The binding site on ClpS, an adaptor of the ATP-dependent Clp protease, here from Bacteroidota, poses a mixed chemical problem. Aromatic rings lie among carboxylates and a loop with exposed backbone groups, so a partner must cover nonpolar surface while accommodating polar groups that give up their water. All structures and binding effects described here are computed, and none is measured.

Target sequence: MFIDQKTEGEVREEVISTTKDIKDLILFNDDVHTFDFVIKSLMRICSHSAEQAEQSAYIVHNNGKCTVKHGEVSKIKPMCKALTDQGLTAEVK

Starting binder, a 66-residue miniprotein: SAAERHFYLAAMYFVKTAEEAERIKKTNPERYRRKVKLLEKEAKELLKYIKEDPKYFEIFLEVLLQ

The two are predicted to dock like this:
Amino acid sequence: MFIDQKTEGEVREEVISTTKDIKDLILFNDDVHTFDFVIKSLMRICSHSAEQAEQSAYIVHNNGKCTVKHGEVSKIKPMCKALTDQGLTAEVK
Amino acid sequence: SAAERHFYLAAMYFVKTAEEAERIKKTNPERYRRKVKLLEKEAKELLKYIKEDPKYFEIFLEVLLQ
């Protein structure tokens, strides 16, 4: 039905818009990119400090993956695209 | 220093990659070959540091002897 009086649909959208959509940006190991390349990418794209990027790169190597950013999907999606544009393997979950 | 800490971690990463490559050589030869290519790239990066200052070679030896 067309009736649009700010009913449940609009209330649901309003609740969704006020509830932050929080996701994780996950970087995966690829056996291709060097330690330095991964660190530079994390510092530039995810705003990691050098120490944070070094730790994240090491975790990716040892554990196969690392959460490198946590936050609103609207901010994380561009970071994910920037990482994959560099040839790295990353996902938003 | 920050540069020395960075080099130490890069050297540790190199050694761990080499150890992992040896462990999987027979069970996953394609992944082994990728790691060998990665090790070659990593070695070139470590050598740039060593060429600029021989103190980095001493750090690399420390990593190997642990």

The binder's first helix presents Arg5 to target Glu51 and Glu54, and His6, Leu9, Ala10 and Tyr13 to target Phe35. Its second helix follows the target loop from Asp31 to Thr34. Swaps are always in the binder, and each is made on the working design, the best so far.

## Design 1: aromatic side chains on both helices

With p.His6Tyr/p.Arg34Tyr/p.Lys35His/p.Leu38Tyr, predicted affinity decreases sharply. No reliable complex emerges, so the new contacts are unknown. The swaps replace His6, which hydrogen-bonds to target Asp36 and Glu54, and remove positive charge beside target Asp31; either could matter. The starting binder stays.

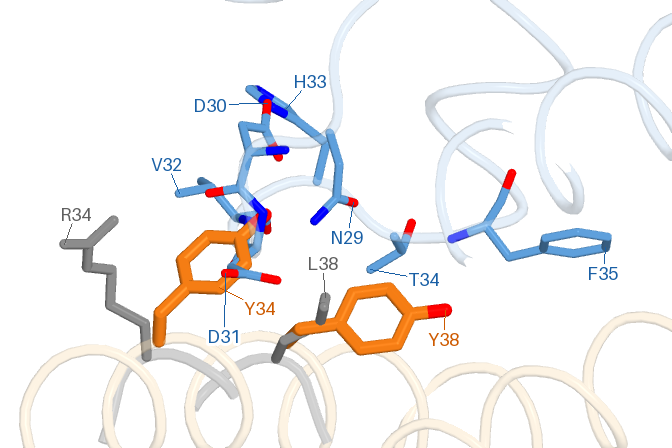
Swaps p.Leu38Tyr/p.Arg34Tyr, overlaid on the earlier pose by target Asp31 and Thr34, with old side chains gray, new ones orange and target residues blue. Here and below, any dashes link polar atoms that lie close in one sampled model; only those that persist from model to model count as bonds in the text.

## Design 2: the hydroxyl at position 13

The pair p.Tyr13Phe/p.Lys37Arg gives a better predicted binder. Phe13 lies against target Phe35 and His61 just as tyrosine does, and position 37 stays clear of the target. Shedding a hydroxyl may make the ring cheaper to bury, but the unchanged contacts cannot settle this. Both swaps enter the working design.

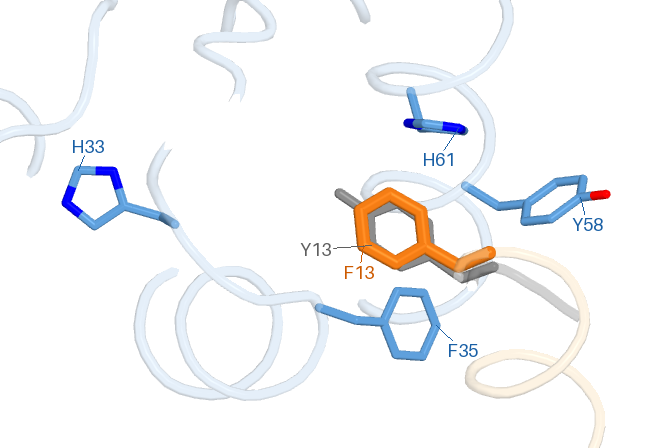
Swap p.Tyr13Phe beside target Phe35 and His61.

## Design 3: positions 17, 32, 42 and 49

Predicted affinity decreases greatly with p.Thr17Val/p.Tyr32Met/p.Glu42Gln/p.Tyr49Lys, and the binder has no dependable placement. Valine cannot reproduce the hydrogen bond from Thr17 to target His61. Neither tyrosine steadily touches the target, though both might support the binder's fold. No single swap can be blamed, and none is kept.

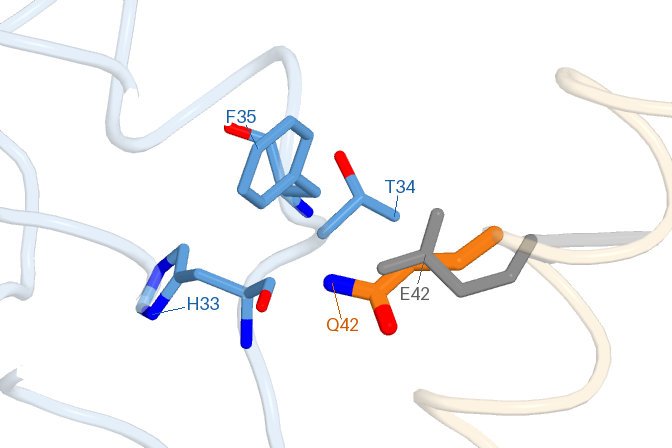
Swap p.Glu42Gln, superimposed on the earlier pose near target Thr34 and Phe35.

## Design 4: two carboxylates

With p.Glu45Ile/p.Asp53Asn, predicted affinity increases. Glu45 sits close to target Asp36, pairing two negative charges, whereas Ile45 rests against target Thr34. Trading repulsion for nonpolar contact is the likely benefit, although Asn53, away from the interface, also reduces the binder's negative charge. Both are carried forward.

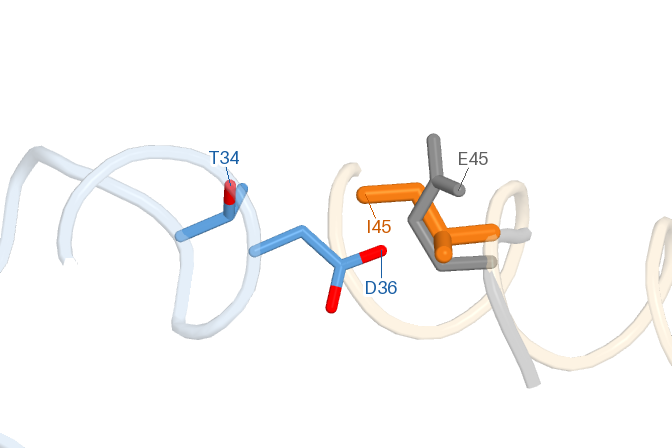
Swap p.Glu45Ile with target Thr34 and Asp36.

## Design 5: relocating an arginine

The combination p.Glu20Gln/p.Arg31Ala/p.Ile45Val/p.Tyr49Arg is a poorer predicted binder. Arg49 forms a salt bridge to target Asp36, but Ala31 gives up the one to target Asp31, and the shorter Val45 loses its contact with target Thr34. The new ion pair apparently cannot repay these losses, and the swaps are dropped.

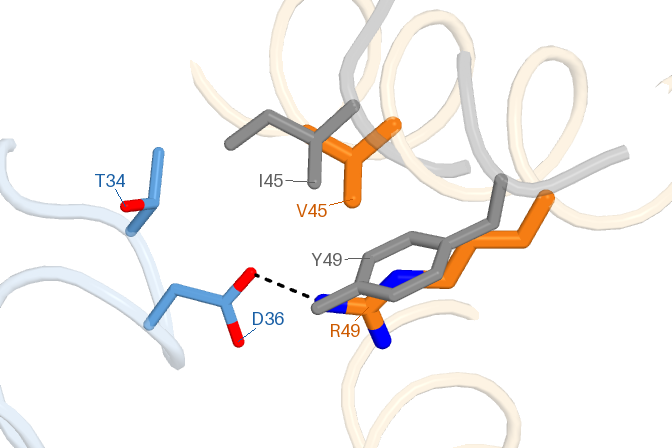
Swaps p.Ile45Val/p.Tyr49Arg near target Thr34 and Asp36.

## Design 6: charges on the first helix

A large decrease in predicted affinity follows p.Arg5Leu/p.Glu20Tyr. Leucine cannot replace the salt bridge from Arg5 to target Glu54, and Tyr20 loses a faint contact with target His61. Binder Arg34 gains a bridge to target Asp31, seemingly without compensating. The working design stands.

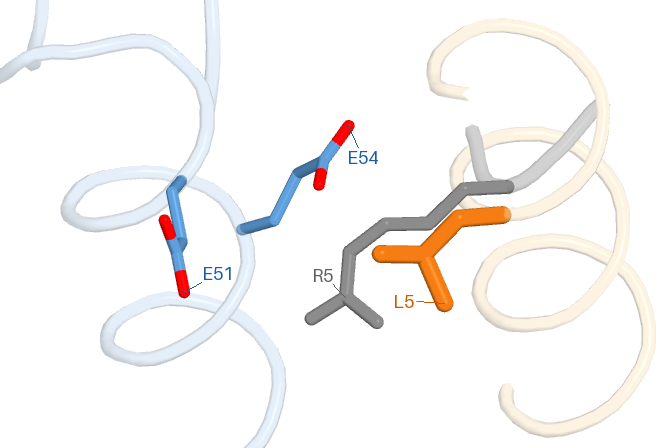
Swap p.Arg5Leu opposite target Glu51 and Glu54.

## Design 7: the aliphatic residues along the loop

The variant p.Leu38His/p.Ile45Ala is a much poorer predicted binder. Leu38 covers target Asp31, His33 and Thr34. Histidine keeps the Asp31 contact and hydrogen-bonds to the His33 backbone, but both it and Ala45 leave Thr34. Nonpolar cover here appears to be worth more than the added bond, and neither swap survives.

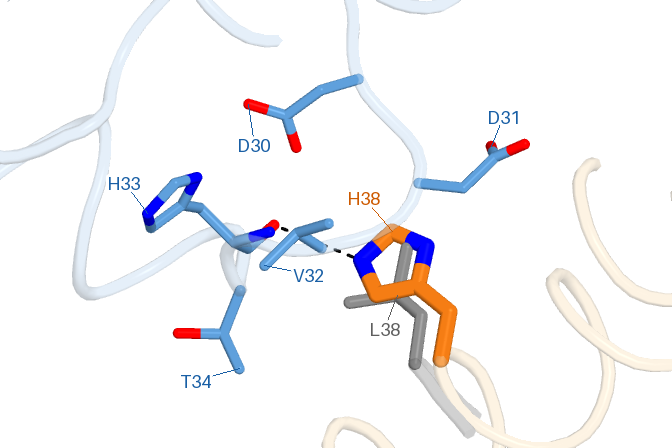
Swap p.Leu38His along the target loop from Asp30 to Thr34.

## Design 8: tyrosine at position 13

Predicted affinity decreases with p.Phe13Tyr/p.Ile24Val/p.Lys25Ala/p.Asn28Asp. Tyr13 retains the ring contacts and adds hydrogen bonds to target His61 and the His33 backbone. Such bonds may merely replace those made with water. The result agrees with design 2, but the other swaps, all off the interface, could also contribute. Phe13 stays.

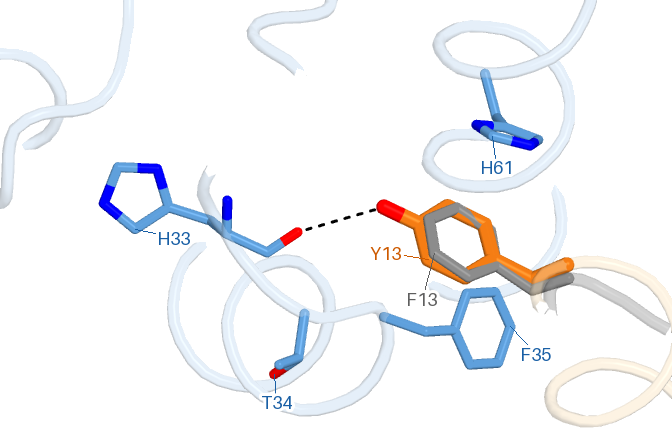
Swap p.Phe13Tyr among target His33, Phe35 and His61.

## Design 9: glutamates on the second helix

With p.Leu9Gln/p.Leu38Glu/p.Lys41Glu/p.Ile45Glu, predicted affinity decreases steeply and no credible binding mode remains. Nonpolar contacts with target Phe35 and Thr34 are handed to polar side chains, and glutamate cannot donate the hydrogen bond that Lys41 makes to the target Val32 backbone. Repulsion from the acidic site probably compounds this. The set is discarded.

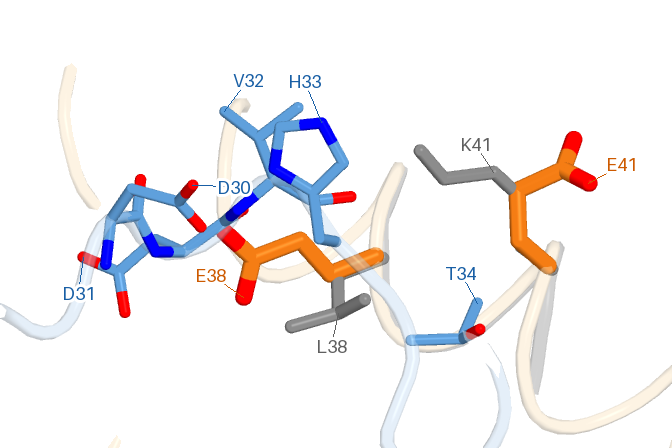
Swaps p.Leu38Glu/p.Lys41Glu, mapped onto the earlier pose beside target Asp31, Val32 and Thr34.

## Design 10: arginines 5 and 31

A poorer predicted binder results from p.Arg5Asn/p.Arg31Trp. Asn5 makes no lasting contact, while Trp31 reaches target Asp31 with a neutral hydrogen bond in place of a salt bridge. The target's carboxylates seem to prefer long, charged partners, so far as a joint swap can tell. Both arginines remain.

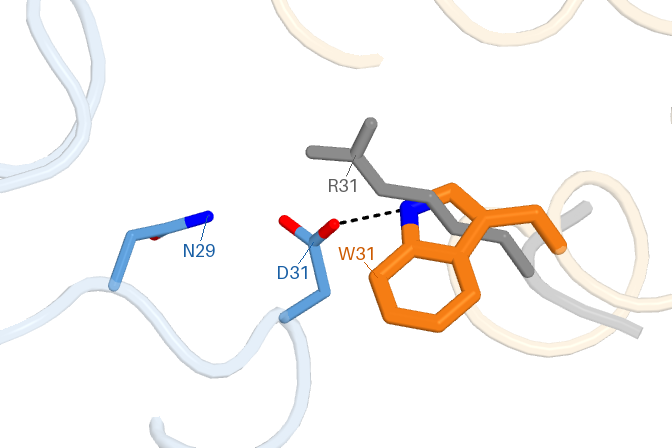
Swap p.Arg31Trp near target Asn29 and Asp31.

## Design 11: positions 9 and 17

For p.Leu9Val/p.Thr17Asn, predicted affinity decreases. Leu9 spans target Phe35 and Glu54, but valine reaches only Phe35. Asn17 turns a marginal contact with target His61 into a hydrogen bond, and binder His6 gains contact with target Ile39. Leucine's extra reach may outweigh both gains, and the working design is unchanged.

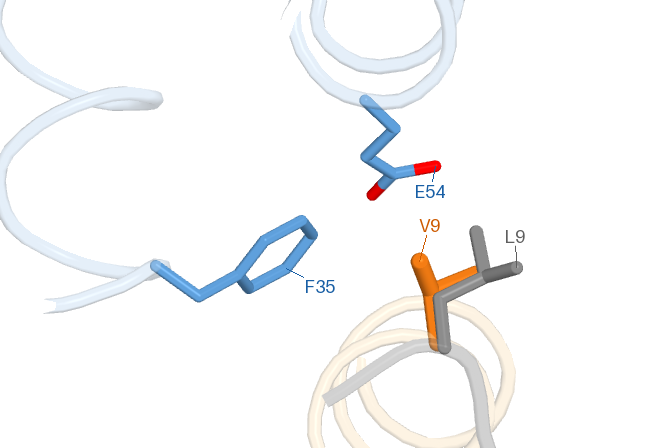
Swap p.Leu9Val with target Phe35 and Glu54.

## Design 12: positions 38 and 49

The pair p.Leu38Asp/p.Tyr49Lys makes a far poorer predicted binder, with no trustworthy docked structure. Aspartate would put a short, charged side chain where leucine covers the loop, next to target Asp31. That is a plausible cause, though Lys49 also appears in design 3 and cannot be cleared. Neither is adopted.

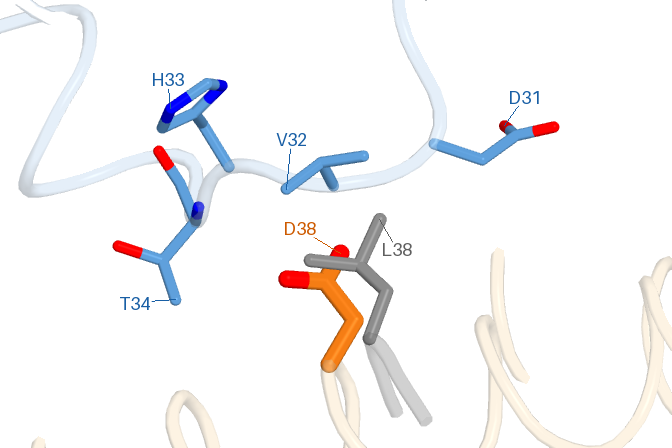
Swap p.Leu38Asp beside target Asp31, His33 and Thr34.

## Design 13: positions 5 and 42

Predicted affinity decreases markedly with p.Arg5His/p.Glu42Val, leaving the complex too uncertain to inspect. Histidine is shorter than arginine and mostly neutral, a doubtful partner for target Glu54. Valine's side chain cannot make the hydrogen bond from Glu42 to the target Phe35 backbone. Both swaps are set aside.

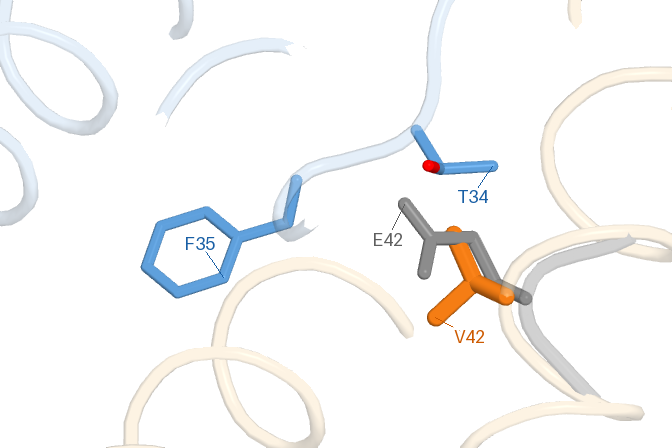
Swap p.Glu42Val, placed on the earlier pose by target Thr34 and Phe35.

## Design 14: exchanging rings and charges

With p.His6Tyr/p.Phe13His/p.Arg34Asn/p.Leu38Arg, the decrease in predicted affinity is large. Arg38 lies along the target loop and bonds to its Asp30 backbone, and His13 bonds to target His61. However, Tyr6 forfeits the hydrogen bonds to target Asp36 and Glu54, binder Lys41 loses its backbone bond, and binder Ile45 shifts off target Thr34. The new contacts appear to displace more useful ones, and the working design holds.

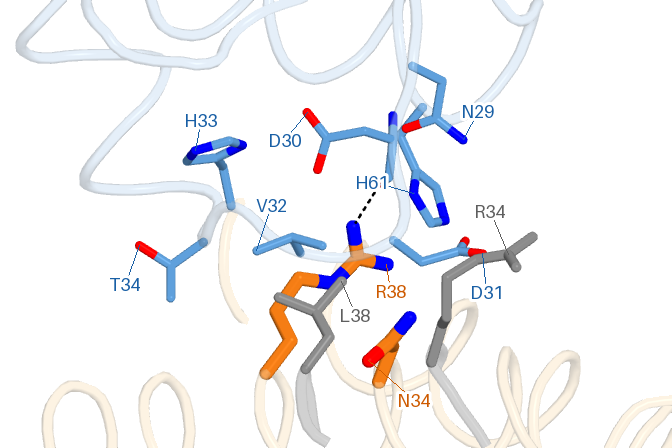
Swaps p.Leu38Arg/p.Arg34Asn along target residues Asn29 to Thr34.

## Design 15: positions 30, 39, 42 and 58

Predicted affinity increases with p.Glu30Ala/p.Leu39Ala/p.Glu42Gln/p.Glu58Asp. Of these positions only 42 touches the target. Gln42 gives up contact with target Thr34, keeps the bond to the Phe35 backbone and adds one to Asp36, since an amide can donate where a carboxylate cannot. Binder Arg34 also bridges to target Asp31, and Phe13 reaches target Thr34.

Gln42 is an attractive explanation, but it is not tested alone, and design 3 shows that it guarantees nothing. All four swaps join the working design.

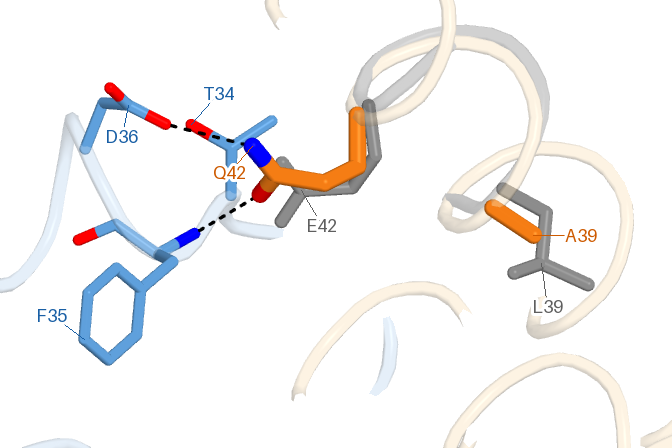
Swaps p.Glu42Gln/p.Leu39Ala near target Thr34, Phe35 and Asp36.

## Design 16: the face of the first helix

The variant p.Arg5His/p.Leu9Asn/p.Phe13Ile/p.Glu20Tyr is a much poorer predicted binder and lacks a convincing bound arrangement. It removes the arginine paired with target Glu51 and Glu54 along with the leucine and ring that cover target Phe35. These losses probably combine, and the swaps are rejected.

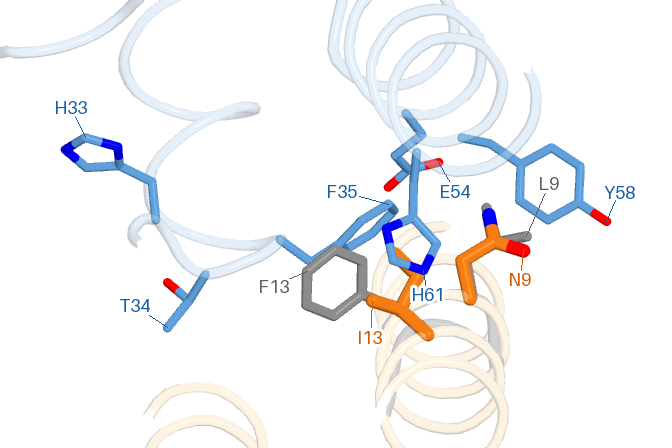
Swaps p.Phe13Ile/p.Leu9Asn, laid over the earlier pose near target Phe35, Glu54 and His61.

## What the site asks of a binder

Design 15, which accumulates the swaps of designs 2, 4 and 15, is the best overall. It is a far better predicted binder than the start, and its interface is modelled with confidence.

Final sequence: SAAERHFYLAAMFFVKTAEEAERIKKTNPARYRRKVRLAEKQAKILLKYIKENPKYFDIFLEVLLQ

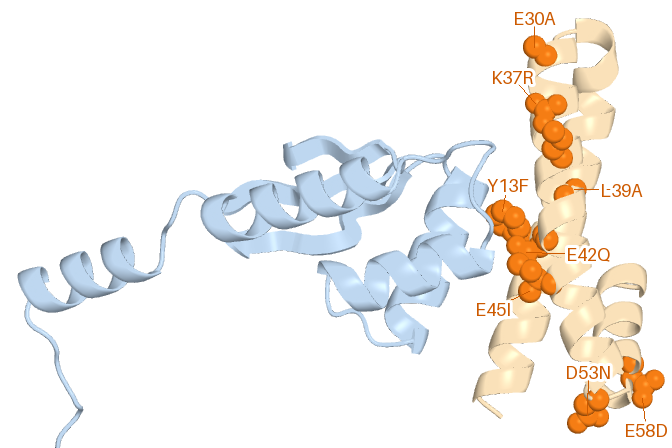
The final complex, with the target pale blue, the binder pale orange and side chains that differ from the start as orange spheres.

The predictions favor nonpolar cover over the middle of the site: binder Leu9 and Phe13 on target Phe35, with Leu38 and Ile45 on target Thr34. Around this they favor positive charges, with Arg5 facing target Glu51 and Glu54, and Arg31, Arg34 and Lys35 facing target Asp31. Hydrogen-bond donors complete the fit: His6 for target Asp36 and Glu54, Lys41 for the target Val32 backbone, and Gln42 for target Asp36 and the Phe35 backbone.

They disfavor carboxylates near the target's aspartates, loss of Arg5, smaller side chains at binder positions 9 and 45, and polar replacements for Leu38. Because every design changes several residues, these preferences are inferences, but the recurring pattern is that an extra hydrogen bond or salt bridge seldom repays the loss of well-fitted packing.